Researcher: How does a nanobody grip a largely helical patch where oily side chains sit among charged ones? The target is TsaE, a tRNA threonylcarbamoyladenosine biosynthesis protein from an unclassified Elusimicrobiota bacterium.

Target sequence: MAEKLKFKKKNLFITSNPSETIKLGKKIAKRLRPGDIIFLYGELGAGKTTLIKGIARGLGIKKLIISPSFVLVKEYPQKNFFHIDLYRIKDFDFLMSGLNEYLSKKNIVAIEWAEKIENLVKPEKNIIKIKINLKENEKREISVETN

Starting nanobody: DVQLVESGGGLVQAGGSLRLSCAASGFTFSSYTMYWGRQAPGKGREWVSGISRNSYVTAYASSVKGRFTISRDNAKNTLYLQMNNLKPEDTALYYCVKNGRPGGRYHRRSDGNNYWGQGTQVTVSS

Predicted structure:
Amino acid sequence: MAEKLKFKKKNLFITSNPSETIKLGKKIAKRLRPGDIIFLYGELGAGKTTLIKGIARGLGIKKLIISPSFVLVKEYPQKNFFHIDLYRIKDFDFLMSGLNEYLSKKNIVAIEWAEKIENLVKPEKNIIKIKINLKENEKREISVETN
Amino acid sequence: DVQLVESGGGLVQAGGSLRLSCAASGFTFSSYTMYWGRQAPGKGREWVSGISRNSYVTAYASSVKGRFTISRDNAKNTLYLQMNNLKPEDTALYYCVKNGRPGGRYHRRSDGNNYWGQGTQVTVSS
Repeated sequence: MAEKLKFKKKNLFITSNPSETIKLGKKIAKRLRPGDIIFLYGELGAGKTTLIKGIARGLGIKKLIISPSFVLVKEYPQKNFFHIDLYRIKDFDFLMSGLNEYLSKKNIVAIEWAEKIENLVKPEKNIIKIKINLKENEKREISVETN
Repeated sequence: DVQLVESGGGLVQAGGSLRLSCAASGFTFSSYTMYWGRQAPGKGREWVSGISRNSYVTAYASSVKGRFTISRDNAKNTLYLQMNNLKPEDTALYYCVKNGRPGGRYHRRSDGNNYWGQGTQVTVSS
């Protein structure tokens, strides 16, 4: 993909409310390609799921987006989009359960709590790292870094 | 039937290196996640490393990360473990392990029985 159609290698955004975070997610979705893996980092309540709502809407998904939590994965197969929440998972369970099989050339996969598996995925994969830092007055600092 | 034949074990001094191999037959090797496990004297079995069907995802126990490298050659039906900077606590019987279920989908709970080979002994002297 030509660079003018993608974010720069590292981008920083500030959002002041959930609606702005959703709008940012929609902008990110426009630049996603099949096989992209989105690693989301941030404290509990930082806005990871809100950003994923924006991404899902930008991909054309109309259903209500909620965190998969105990189910580990929500599937949106008509758009080849998968939302994984690793809050409760152990390292070898990612491989043993086959969650790694969602990481394919056709799928776009958004992973919350990605620090649990970031060391398991080879660096040459198309990885988009999104870090959400809480700021004062409900603001979020959202960094987007691509390989 | 499923056969996993490990080789490459032996006696080595601390700080040394060994490369383990596992020749697989009796199943479609490229369709399965594979692992190395080990069992030290007087201890239970533990996972050492794992590798997905296409090698895109690898996992390591914290005790071996940075020192061991898992790999596979699907054309040769062979699993490998490169072990560097070996320590006496790495002394164990090392097993090649086939995942009980084929890859290609998520299984919330795998009830398939993993298949363990007979193992190859690694002994690290001080």

Modeller: It must cover the oily groups without stranding polar ones. Every structure and binding effect here is a computational judgement, not a measurement. Numbering runs sequentially along each chain, rather than by an antibody scheme.

Researcher: Any binding penalty from R105K in the nanobody?

Modeller: None predicted, and no bonus either. Arginine and lysine at this CDR3 position both just graze the target's Ser97, Gly98 and Glu101, and the charge is preserved. The starting design stays.

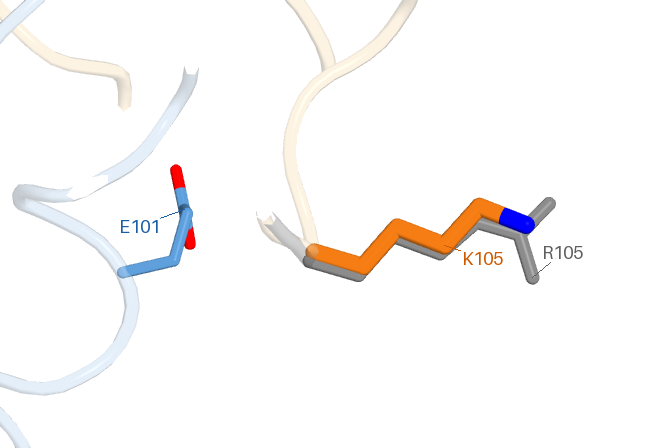
R105K near the target's Glu101, with the old side chain gray, the new one orange and target residues blue. Each close-up shows one of several predicted models, with close polar atoms joined by dashes; a bond that most other predictions lack is treated as absent in the text.

Researcher: How does A59G change affinity?

Modeller: The prediction leaves it about unchanged. Ala59 in CDR2 rests against the target's Phe92 and Leu120, which glycine only brushes. The binder's Tyr35 gains a hydrogen bond to the target's Met96 backbone, perhaps compensating. Alanine stays.

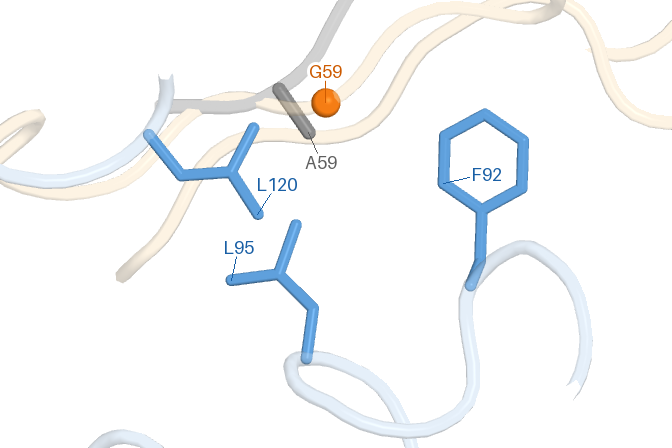
A59G beside the target's Phe92, Leu95 and Leu120.

Researcher: I'm deciding whether to order the S55A mutant. Better or worse?

Modeller: Neither, it's predicted to bind about the same. This CDR2 residue hydrogen-bonds to the target's Lys122 through its backbone, which alanine does too. The swap isn't kept.

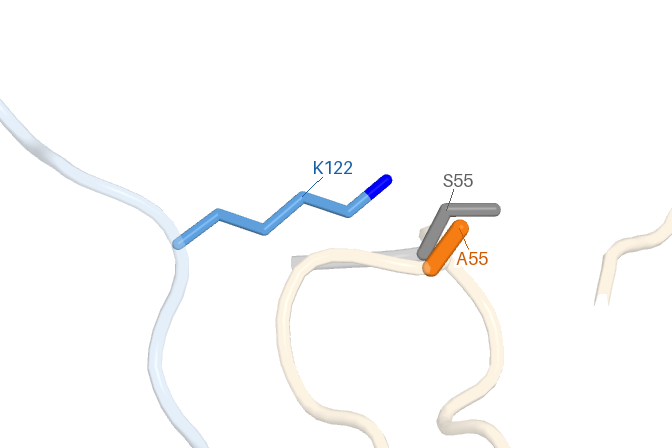
S55A beside the target's Lys122.

Researcher: Does A59Y carry a binding penalty?

Modeller: No, it's a predicted bonus. Tyrosine keeps alanine's contacts with the target's Phe92 and Leu120 and also reaches Asp91, so its broad ring probably covers more surface. This becomes the best design so far.

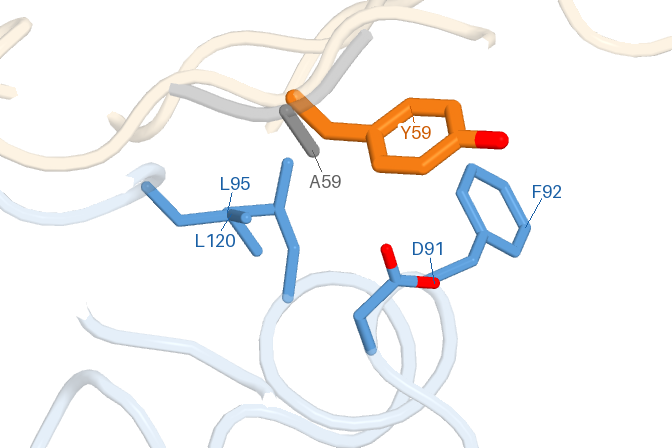
A59Y with the target's Asp91, Phe92, Leu95 and Leu120.

Researcher: What does S52H do to affinity?

Modeller: Probably lowers it sharply. Ser52 in CDR2 lightly touches the target's Leu95 and Asn100, while the histidine mutant has no reliable modelled pose. The ring may simply not fit.

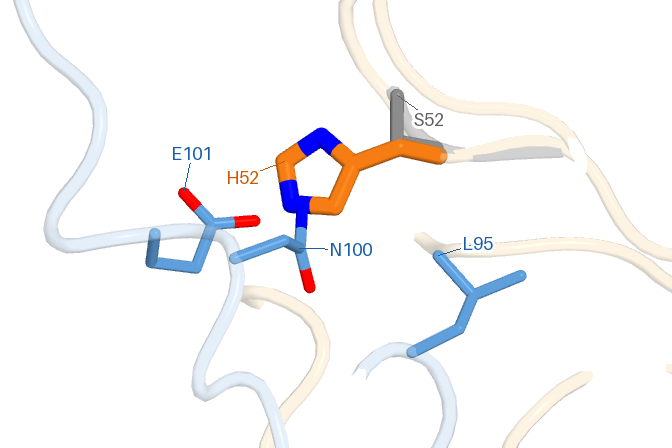
S52H laid onto the earlier design's pose, near the target's Leu95, Asn100 and Glu101.

Researcher: Would Y106Q bind better or worse than the best design so far?

Modeller: Worse; predicted binding drops. Tyr106 in CDR3 lies against the target's Leu72, Val73, Ser97, Gly98, Leu99 and Tyr102. Glutamine retains only Tyr102, suggesting this mostly oily hollow suits a ring. The binder's Ser55 and His107 also lose their backbone hydrogen bonds to the target.

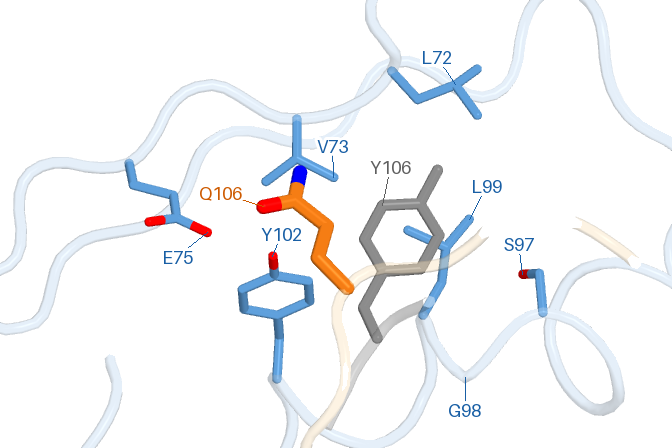
Y106Q among the target's Leu72, Val73, Glu75, Ser97, Gly98, Leu99 and Tyr102.

Researcher: Any penalty from G103I?

Modeller: Yes, a large predicted one. Gly103 in CDR3 skims the target's Glu101, whereas isoleucine makes no lasting contact. The binder's Ser55, Gly104 and His107 all lose backbone hydrogen bonds to the target. The loop may need a bend that glycine allows and a branched residue resists.

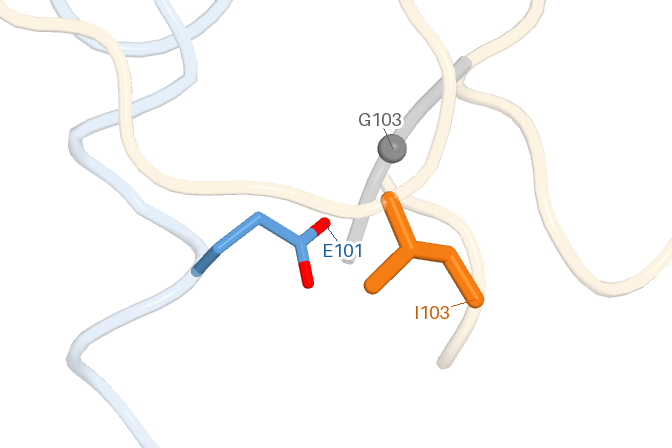
G103I near the target's Glu101.

Researcher: How does V57F affect affinity?

Modeller: Probably lowers it. Val57 in CDR2 nestles among the target's Phe94, Leu95, Asn100 and Leu120. Phenylalanine reaches Leu103 and Val121 but gives up Phe94. The binder's Tyr35 gains a hydrogen bond, yet its Tyr56 loses one to the target's Lys122, and its Thr33 and Tyr106 each lose a contact. The extra bulk seems to unsettle the fit.

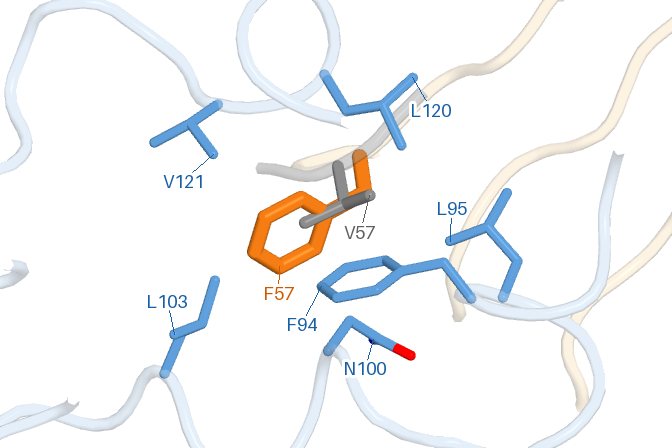
V57F among the target's Phe94, Leu95, Asn100, Leu103, Leu120 and Val121.

Researcher: Is Y35F worth ordering?

Modeller: Yes, predicted binding improves. Either ring at this CDR1 position meets the target's Phe92, Leu95 and Met96, so removing the hydroxyl plausibly suits the oily surroundings. The binder's Asn99 now hydrogen-bonds to the target's Met96 backbone, and its Tyr56 leans on the target's Lys122, though Ser55 loses its bond there. The best design so far now carries Y35F+A59Y.

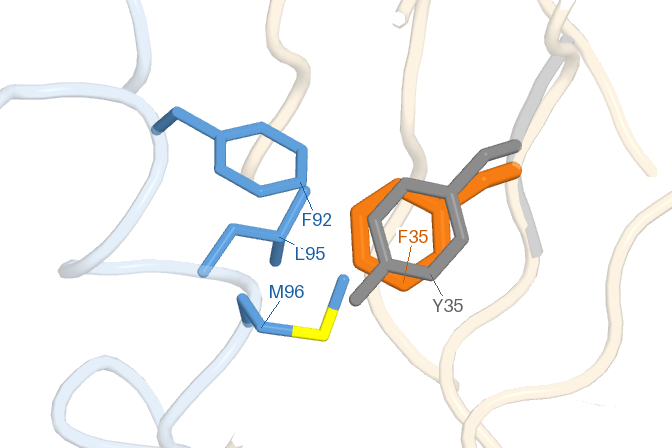
Y35F against the target's Phe92, Leu95 and Met96.

Researcher: Is there a binding cost to N114D?

Modeller: Yes, a predicted penalty. Both residues at this CDR3 position scarcely reach the target's Met96. However, the binder's Asn99 and Gly104 lose hydrogen bonds to the target, and its Tyr56 stops leaning on the target's Lys122. The new negative charge may disturb the loop.

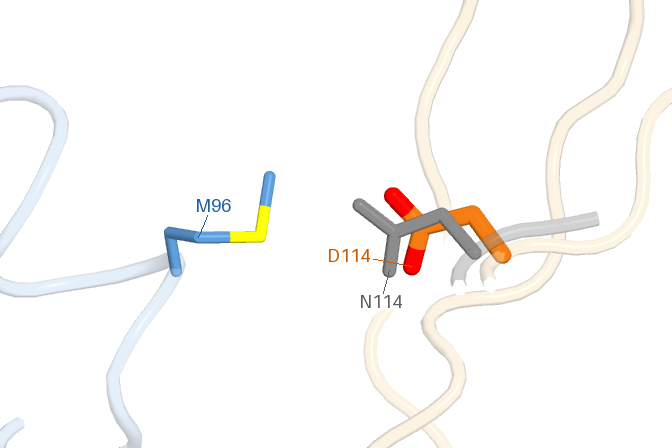
N114D near the target's Met96.

Researcher: How does T33V change affinity?

Modeller: Probably lowers it. Threonine and valine at this CDR1 position both touch the target's Leu95, so the contacts don't explain the drop.

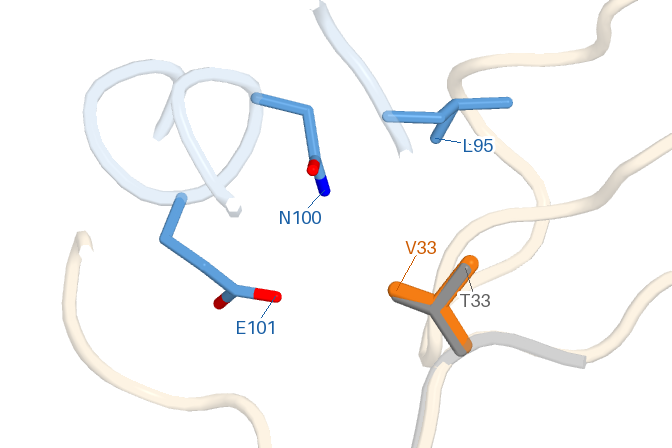
T33V with the target's Leu95, Asn100 and Glu101.

Researcher: Does Y59Q bind better or worse?

Modeller: Worse, by prediction. In the best design so far, Tyr59 rests on the target's Asp91 and Phe92. Glutamine hydrogen-bonds to the Asp91 backbone and touches Phe92 and Leu120, while the binder's Tyr106 slips off the target's Gly98. The new bond apparently can't replace the ring.

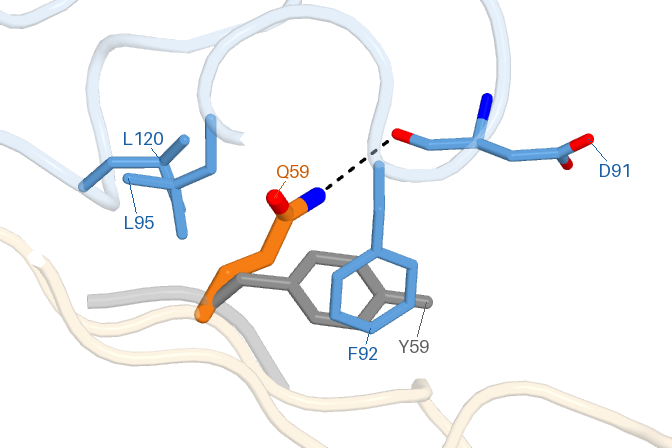
Y59Q with the target's Asp91, Phe92, Leu95 and Leu120.

Researcher: Any binding penalty from F35S?

Modeller: Yes, a heavy one is predicted, and no dependable pose emerges. Serine is probably too small and polar to cover the target's Phe92, Leu95 and Met96 as Phe35 does.

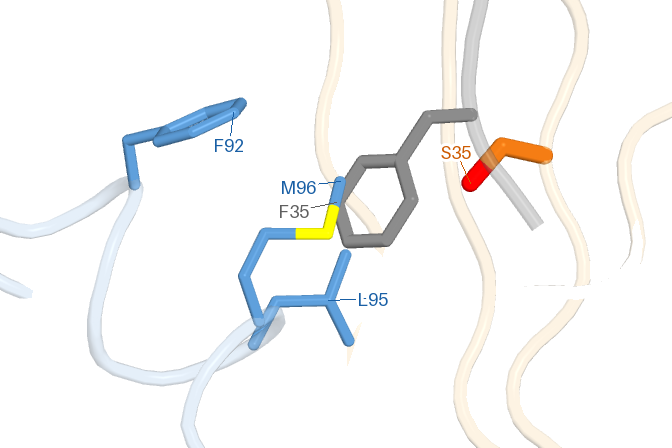
F35S beside the target's Phe92, Leu95 and Met96.

Researcher: What happens to affinity with Y59N?

Modeller: It probably falls steeply. Asparagine touches the target's Phe92 and Leu120 but loses Asp91, and the binder's Tyr56 no longer leans on the target's Lys122. As with glutamine, an amide seems a poor substitute for the ring, and this shorter one adds no hydrogen bond.

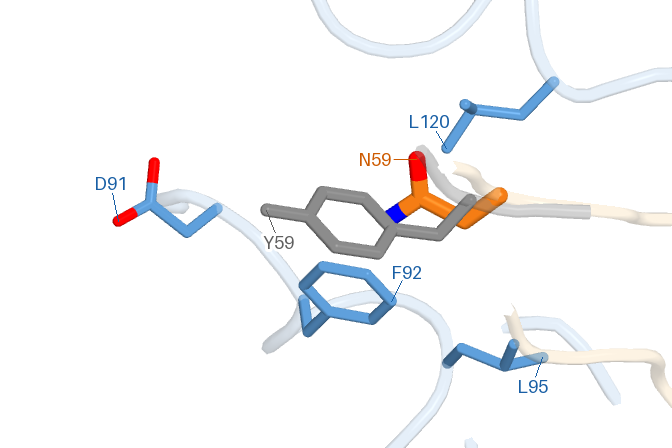
Y59N with the target's Asp91, Phe92, Leu95 and Leu120.

Researcher: Should I order S110P over the best design so far?

Modeller: Predicted binding is about the same. Ser110 in CDR3 has no consistent target contact, while proline settles against the target's Met96 and Ser97. That extra contact brings no evident gain, so serine stays.

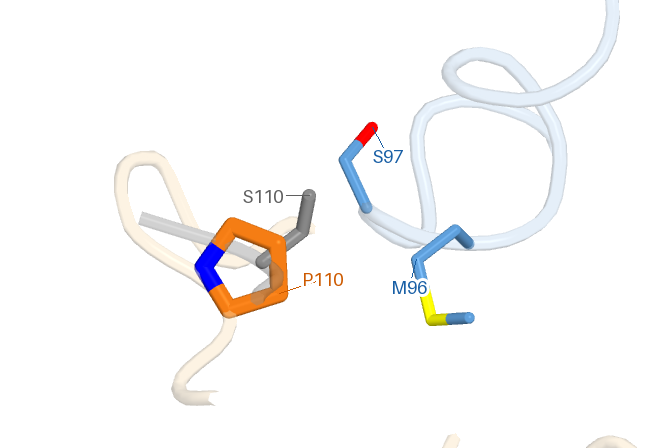
S110P beside the target's Met96 and Ser97.

Researcher: Does G50A cost any binding?

Modeller: Yes, a great deal in the prediction. Both residues at this CDR2 position only graze the target's Leu95, but the neighbours rearrange. The binder's Phe35, Tyr56 and Tyr59 lose packing on the target's Leu95, Lys122 and Asp91 respectively, while its Asn54 and Tyr56 pick up the target's Leu103. Even a methyl group may be enough to shift the pose.

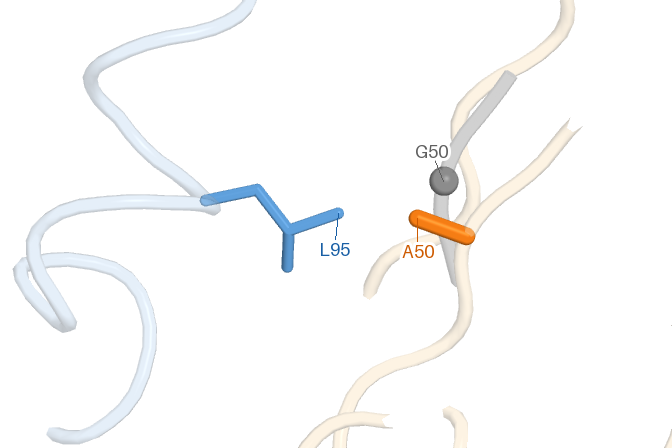
G50A near the target's Leu95.

Researcher: How does F35K change affinity?

Modeller: Probably lowers it greatly, with no trustworthy pose. Lysine would put a charge where Phe35 meets the target's Phe92, Leu95 and Met96, and burying it there is likely costly.

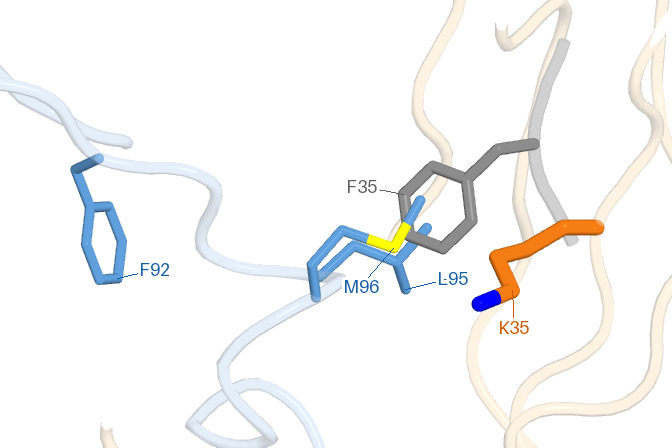
F35K beside the target's Phe92, Leu95 and Met96.

Researcher: Which design comes out best overall?

Modeller: Y35F+A59Y, predicted to bind far better than the start, with moderate confidence in its interface.

Final nanobody: DVQLVESGGGLVQAGGSLRLSCAASGFTFSSYTMFWGRQAPGKGREWVSGISRNSYVTYYASSVKGRFTISRDNAKNTLYLQMNNLKPEDTALYYCVKNGRPGGRYHRRSDGNNYWGQGTQVTVSS

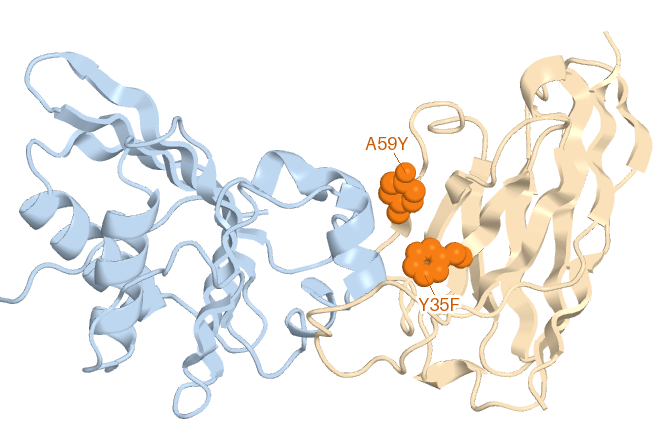
The final complex, target pale blue and binder pale orange, with the Y35F and A59Y side chains as orange spheres.

Researcher: So what does this target want from a binder?

Modeller: The predictions favor three well-placed binder rings: Phe35 on the target's Phe92, Leu95 and Met96; Tyr59 on its Asp91 and Phe92; and Tyr106 in the hollow around its Val73, Leu99 and Tyr102. The binder's Trp47 also covers the target's Phe92 and Met96, and its Arg53 forms a salt bridge with the target's Glu101, though neither was varied. Backbone hydrogen bonds from binder residues 56, 58, 104 and 107 round out the interface.

Elsewhere on the binder, the predictions favor compact residues: valine at 57, threonine at 33, serine at 52, and glycine at 50 and 103. They argue against added bulk at 50, 52, 57 or 103, against trading the three rings for polar or charged side chains, and against aspartate at 114.